Scientist: The target is ribosomal protein L7Ae from Acidaminococcaceae: MSEKDVAGALGLAQKAGKISSGDLGVKDALSGGKAKLLVIAADASPNTVKELKFLAEKASVPVISCMKRTELGLCIGKAPRAAVAVMDNGFAGLIMKKWNM

The starting nanobody, numbered sequentially along its chain, is: EVQLVESGGGLVQAGGSLRLFCAASGFTVSDYAMAWLRQAPGKRREWVALIDDDGDLAYADSVKDRFTISRDNAKNTVSLQMNSLKPEDTAIYFCARFTNGDIDLWGQGTQVTVSS

Colleague: All structures and effects here come from comparing computed models, not from measurements.

Scientist: The first candidate is D54G. The binder's Asp54, in CDR2, forms a salt bridge with target Lys98 but sits near the like-charged target Asp5. What happens without it?

Colleague: Predicted binding is about the same, so the starting design remains the running best. Glycine makes no lasting target contact. Losing an attraction and a repulsion together may roughly cancel out.

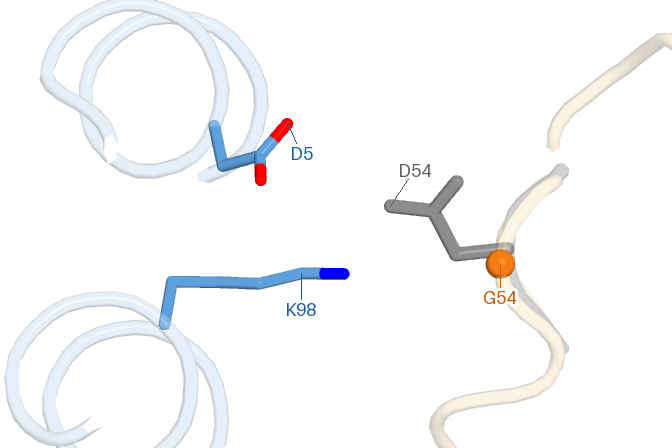
D54G is shown with target Asp5 and Lys98, with the old side chain gray, the new residue orange and the target's residues blue. The close-ups each come from a single predicted structure, whose polar contacts are dashed; the text goes by what most predictions agree on, which may be fewer bonds.

Scientist: What about L57Y with F98W? The binder's Leu57, in CDR2, grazes target Leu94, while its Phe98, in CDR3, rests against target Leu12 and Lys15.

Colleague: The pair is expected to hurt and is dropped. Tyr57 finds no stable partner, and Trp98 meets the same residues as phenylalanine. The larger ring may fit less comfortably, but either substitution could be responsible.

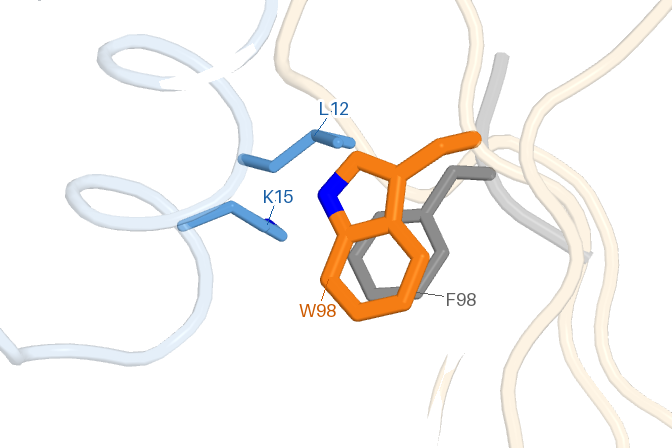
F98W is shown with target Leu12 and Lys15.

Scientist: Next is D56V in CDR2. Asp56 lies against target Lys97 and forms salt bridges with it and target Lys98.

Colleague: This is predicted to impair binding severely and is not kept. No reliable binding arrangement emerges, so there are no new contacts to describe. Valine cannot pair with the lysines' positive charges, which suggests that the aspartate helps anchor the nanobody.

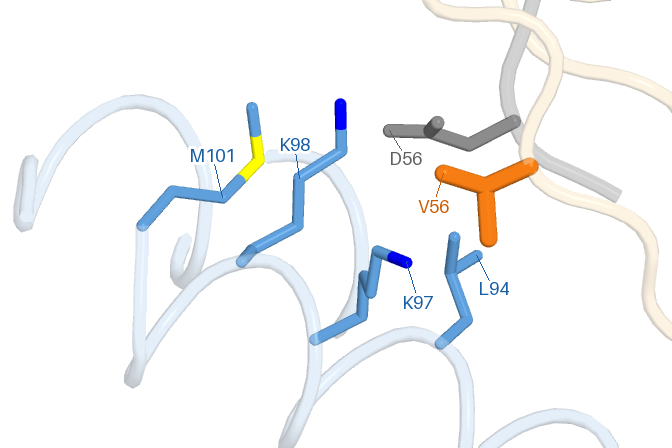
D56V is shown with target Leu94, Lys97, Lys98 and Met101.

Scientist: And A33P with G101S? Ala33, in CDR1, contacts target Leu12, and Gly101, in CDR3, just reaches target Lys15.

Colleague: Together they are expected to enhance affinity, and this candidate becomes the running best. Pro33 keeps the Leu12 contact, while Ser101 settles against target Gly11 in the same helix. Both substitutions restrict backbone freedom and might steady the loops, though their contributions cannot be separated.

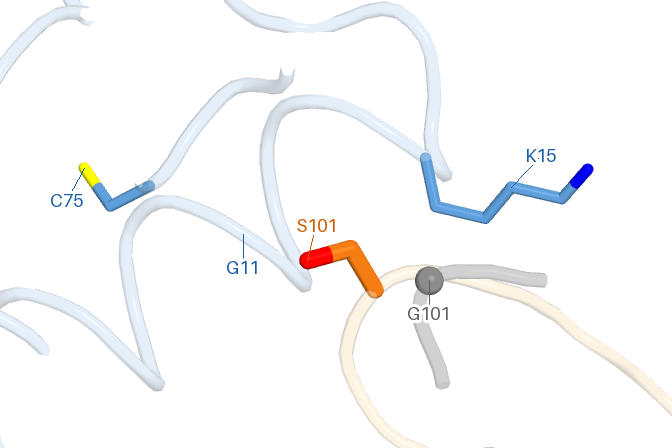
G101S is shown with target Gly11, Lys15 and Cys75.

Scientist: On that design, what does L57I do? The binder's Leu57 has only its glancing contact with target Leu94.

Colleague: Expected affinity hardly moves, and the running best stands. Ile57 has no persistent target contact, so the leucine's light touch probably contributes little.

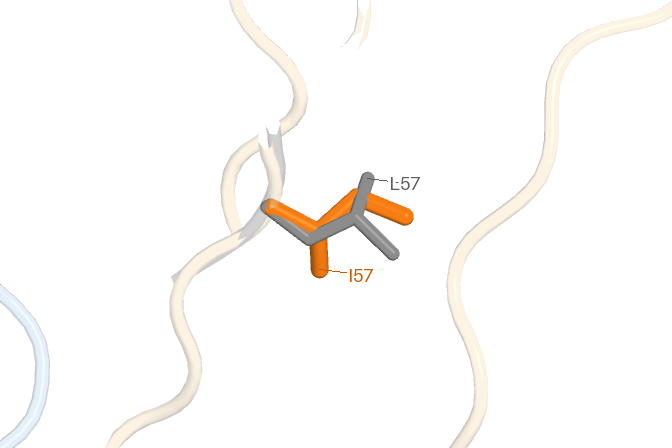
L57I is shown, with no target residue near enough to draw.

Scientist: How about Y59I, also in CDR2? Tyr59 only brushes target Gly90.

Colleague: It is expected neither to help nor to hurt, so tyrosine stays. Ile59 skims target Asp88 and Gly90, and binder Ala58 gains contact with target Phe91. In the framework, however, Trp47 loses its hydrogen bond to Asp88 and its Gly90 contact, and Asp61 approaches the like-charged Asp88. The gains and losses plausibly balance.

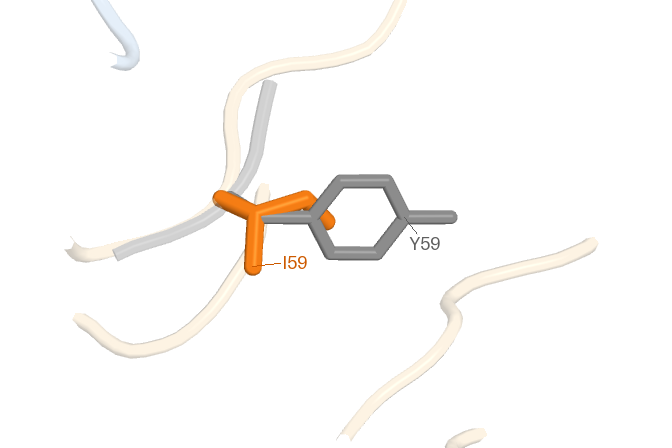
Y59I is shown, with no target residue within drawing range.

Scientist: Then F98H, changing the binder ring that lies against target Leu12 and Lys15?

Colleague: That substitution is expected to reduce affinity and is set aside. His98 still touches both residues, but binder Trp47 loses its hold on target Gly90 and its hydrogen bond to target Asp88. In this setting, a smaller, more polar ring may cover the leucine less effectively.

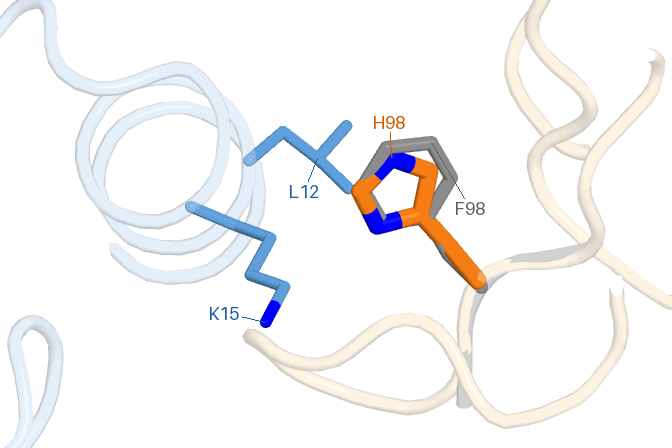
F98H is shown with target Leu12 and Lys15.

Scientist: What of D102Q? Asp102, in CDR3, sits against target Lys15 and forms a salt bridge with it.

Colleague: Glutamine is predicted to impair binding, so aspartate stays. Gln102 makes a hydrogen bond to Lys15, but a neutral amide probably cannot replace the attraction between opposite charges.

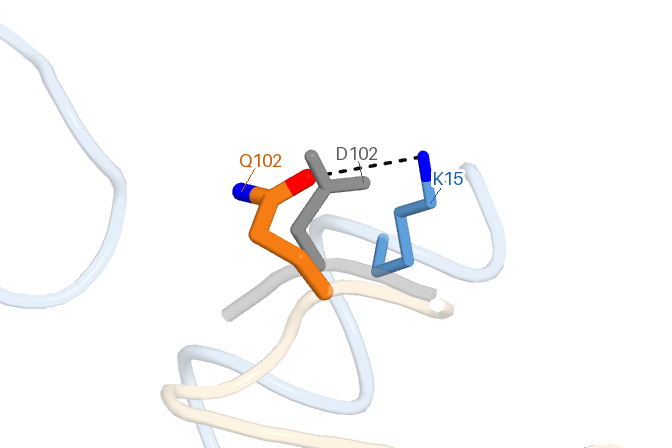
D102Q is shown with target Lys15.

Scientist: The next candidate combines Y59H, F98D, S101D and D102I. Beforehand, binder Tyr59 grazes target Gly90, Phe98 contacts target Leu12 and Lys15, Ser101 meets target Gly11, and Asp102 pairs with Lys15.

Colleague: The combination is expected to hurt badly and is discarded. The nanobody cannot be placed on the target with confidence. Putting a charge beside Leu12 while removing the salt bridge at position 102 could be costly, but no single substitution can be blamed.

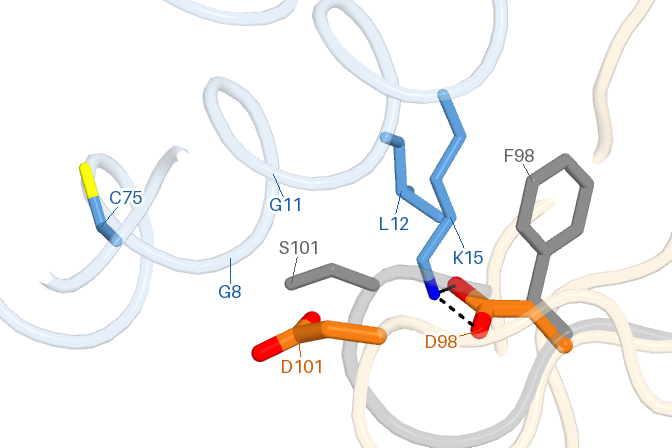
S101D and F98D are shown with target Gly8, Gly11, Leu12, Lys15 and Cys75.

Scientist: Now take P33I, D56Y, D102Y and I103E. The binder's Pro33 touches target Leu12, its Asp56 pairs with target Lys97 and Lys98, and its CDR3 residues Asp102 and Ile103 both contact target Lys15.

Colleague: These are expected to reduce affinity sharply, and none is kept. The nanobody shifts position. Tyr56 lies against target Gly93, Leu94 and Lys97, with hydrogen bonds to the backbone of target Gly90 and Leu94. Tyr102 meets target Lys15, Cys75, Ile76 and Gly77. Ile33 makes only faint contacts, and Glu103 none that last. Although binder Asp52 gains a salt bridge to Lys97, those from binder positions 54, 56 and 102 disappear. The added aromatic contact apparently cannot make up for what is lost.

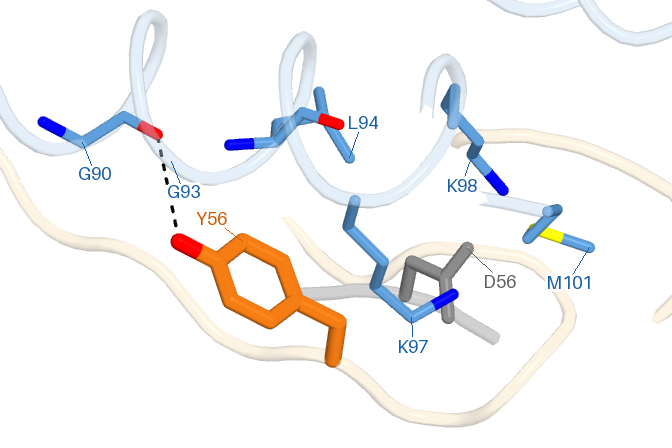
D56Y is shown with target Gly90, Gly93, Leu94, Lys97, Lys98 and Met101.

Scientist: What about L57N, Y59F, S101R and I103V? Binder Leu57 and Tyr59 lightly touch target Leu94 and Gly90, respectively, while binder Ser101 rests on target Gly11 and Ile103 on target Lys15.

Colleague: The running best stays, because this set is predicted to impair binding greatly. Asn57 and Val103 have no stable contacts, Phe59 grazes target Asp88 and Gly90, and Arg101 just reaches Lys15. Binder Asp102 also loses its salt bridge to that lysine. A new positive charge and a shorter side chain nearby may together loosen CDR3's grip.

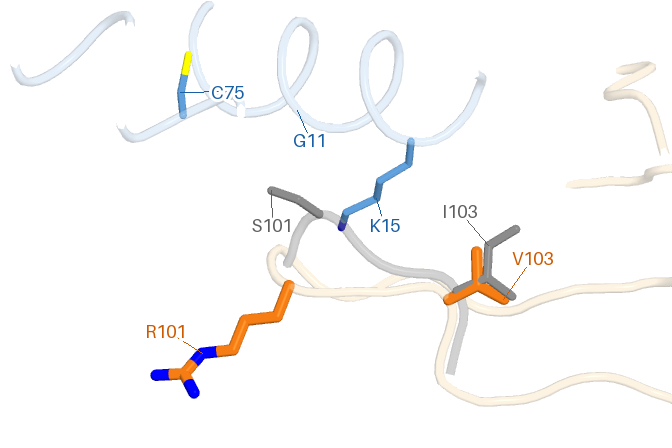
S101R and I103V are shown with target Gly11, Lys15 and Cys75.

Scientist: And L50I? Leu50, in CDR2, nestles against target Leu12 and Phe91.

Colleague: It is expected to hurt, so leucine remains. Ile50 keeps Phe91 but loses Leu12. Isoleucine branches closer to the backbone, a shape that seems less able to span these hydrophobic residues on separate helices.

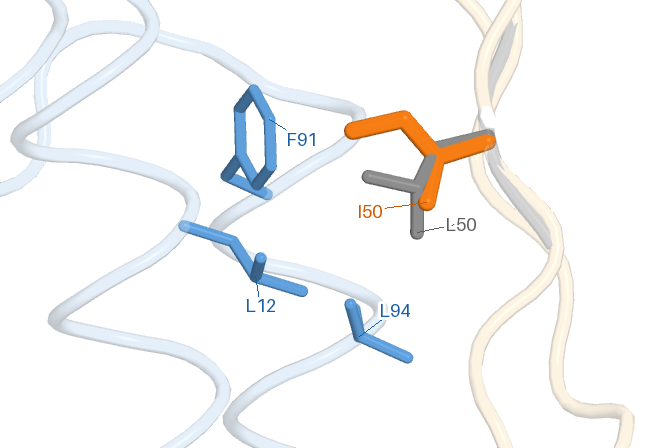
L50I is shown with target Leu12, Phe91 and Leu94.

Scientist: How does Y59R fare, given binder Tyr59's marginal contact with target Gly90?

Colleague: Arginine is expected to reduce affinity and is not adopted. It still brushes Gly90, but binder Trp47 loses contact with that residue. The cost may be indirect, since position 59's own contacts do not explain it.

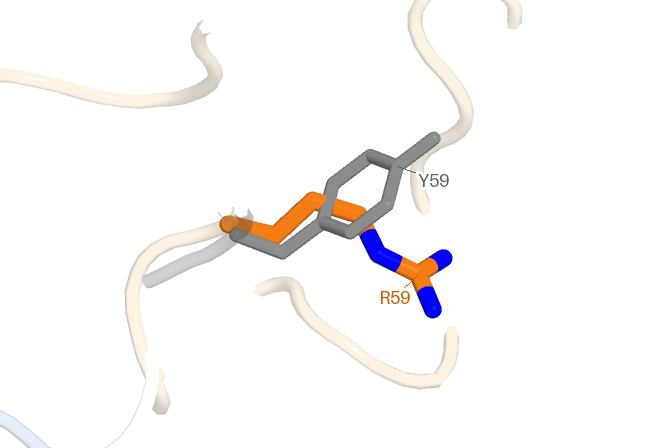
Y59R is shown, with no target residue close enough to include.

Scientist: Next is F98L, replacing the binder's aromatic contact with target Leu12 and Lys15.

Colleague: This is predicted to impair binding markedly and is dropped. Leu98 retains Leu12 but loses Lys15, and binder Trp47 again loses target Gly90. Histidine, which reaches both residues, costs less, so a flat ring lying along the lysine's carbon chain may matter more than hydrophobicity alone.

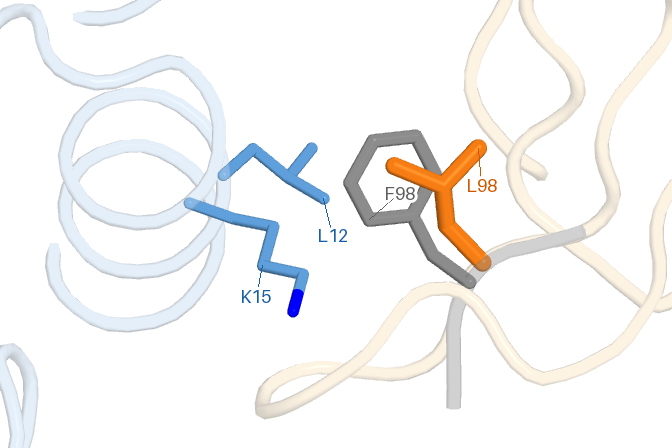
F98L is shown with target Leu12 and Lys15.

Scientist: Consider D31S, L57I, F98H and N100G. Asp31 in CDR1 and Asn100 in CDR3 have no regular target partners. Binder Leu57 grazes target Leu94, and Phe98 meets target Leu12 and Lys15.

Colleague: This candidate is predicted to improve binding and becomes the running best. Ser31 and Ile57 make no lasting contacts, His98 touches Leu12 and Lys15, and Gly100 just reaches Leu12. Yet binder Asp102 loses its salt bridge, Trp47 loses its target Gly90 contact and its hydrogen bond to target Asp88, and binder Asp61 nears Asp88's like charge. The contacts do not explain the gain. Alone, L57I is predicted to be neutral and F98H harmful, so D31S, N100G or the combination may let the loops settle differently.

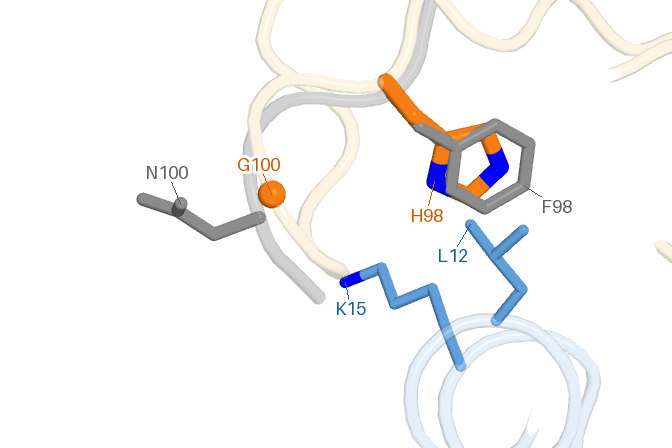
F98H and N100G are shown with target Leu12 and Lys15.

Scientist: From there, what does T99K do? Thr99, in CDR3, has no consistent contact with the target.

Colleague: It is expected to help and joins the running best. Lys99 has no consistent contact either, so the interface offers no direct explanation. An effect on loop shape or overall charge is possible.

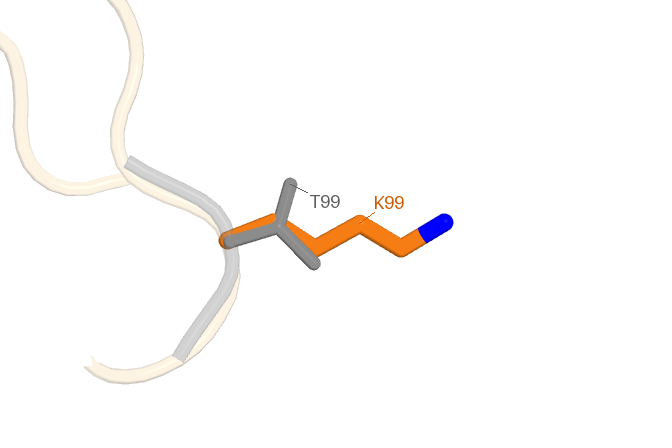
T99K is shown, with no target residue near enough to draw.

Scientist: And Y59I on this background, where binder Tyr59 skims target Asp88 and Gly90?

Colleague: Here it is expected to enhance affinity, and it is carried forward. Ile59 keeps the same light contacts, but binder Ala58 gains target Phe91, and binder Asp61 settles against Asp88 with a backbone hydrogen bond. The smaller side chain may let its neighbours sit closer. The Trp47 contacts lost in the earlier Y59I candidate are already absent, which could explain the different outcome.

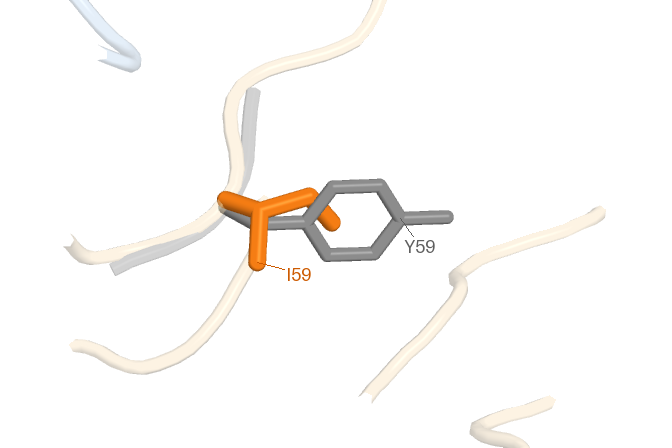
Y59I is shown, with no target residue within drawing range.

Scientist: What about P33I with D102Q? Binder Pro33 rests on target Leu12, and binder Asp102 now only brushes target Lys15.

Colleague: The pair is expected to hurt substantially and is not kept. Ile33 still meets Leu12, and Gln102 forms a hydrogen bond with Lys15. Binder His98 loses Lys15, while target Phe91 trades contact with binder Ala58 for Leu50. The bulkier isoleucine may disturb its neighbours, but D102Q is unfavorable alone on an earlier background, so the cause is unresolved.

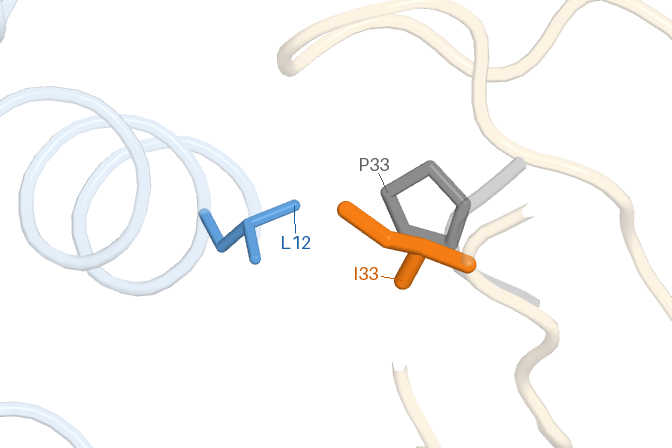
P33I is shown with target Leu12.

Scientist: Which design comes out best overall?

Colleague: The one carrying D31S, A33P, L57I, Y59I, F98H, T99K, N100G and G101S. Together these are predicted to improve binding greatly over the start, with a confidently modelled interface. Its sequence is: EVQLVESGGGLVQAGGSLRLFCAASGFTVSSYPMAWLRQAPGKRREWVALIDDDGDIAIADSVKDRFTISRDNAKNTVSLQMNSLKPEDTAIYFCARHKGSDIDLWGQGTQVTVSS

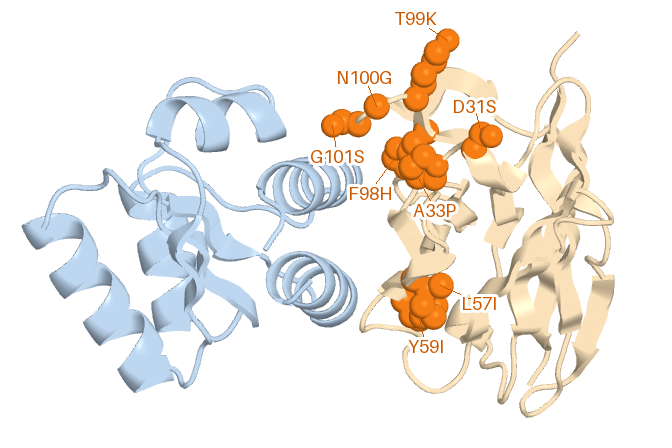
The whole final complex is shown with the target pale blue, the binder pale orange and the side chains that differ from the start as orange spheres.

Scientist: So what does this target want from a binder?

Colleague: The predictions favor an acidic CDR2 facing target Lys97 and Lys98. Binder Asp56 appears central, with Asp52 also pairing to Lys98 and Asp54 dispensable. They also favor closely fitted nonpolar contact: binder Pro33 and Leu50 against target Leu12, Ala58 against target Gly90, Phe91 and Leu94, and framework Trp47 across target Ala16, Lys18, Asp88 and Phe91. Binder Asp61 adds hydrogen bonds to target Asp88 and Asn89.

In CDR3, they favor a modest ring at position 98 that reaches both target Leu12 and Lys15, a small residue such as Ser101 beside target Gly11, and Ile103 against Lys15. Context matters, since binder His98 and Ile59 come out ahead only alongside other substitutions.

They argue against replacing binder Asp56, putting isoleucine at 50 or arginine at 59, removing the ring at 98, or neutralizing Asp102, even though its salt bridge is absent from the final model. Charged residues at 101 also look risky, though that evidence comes only from combinations.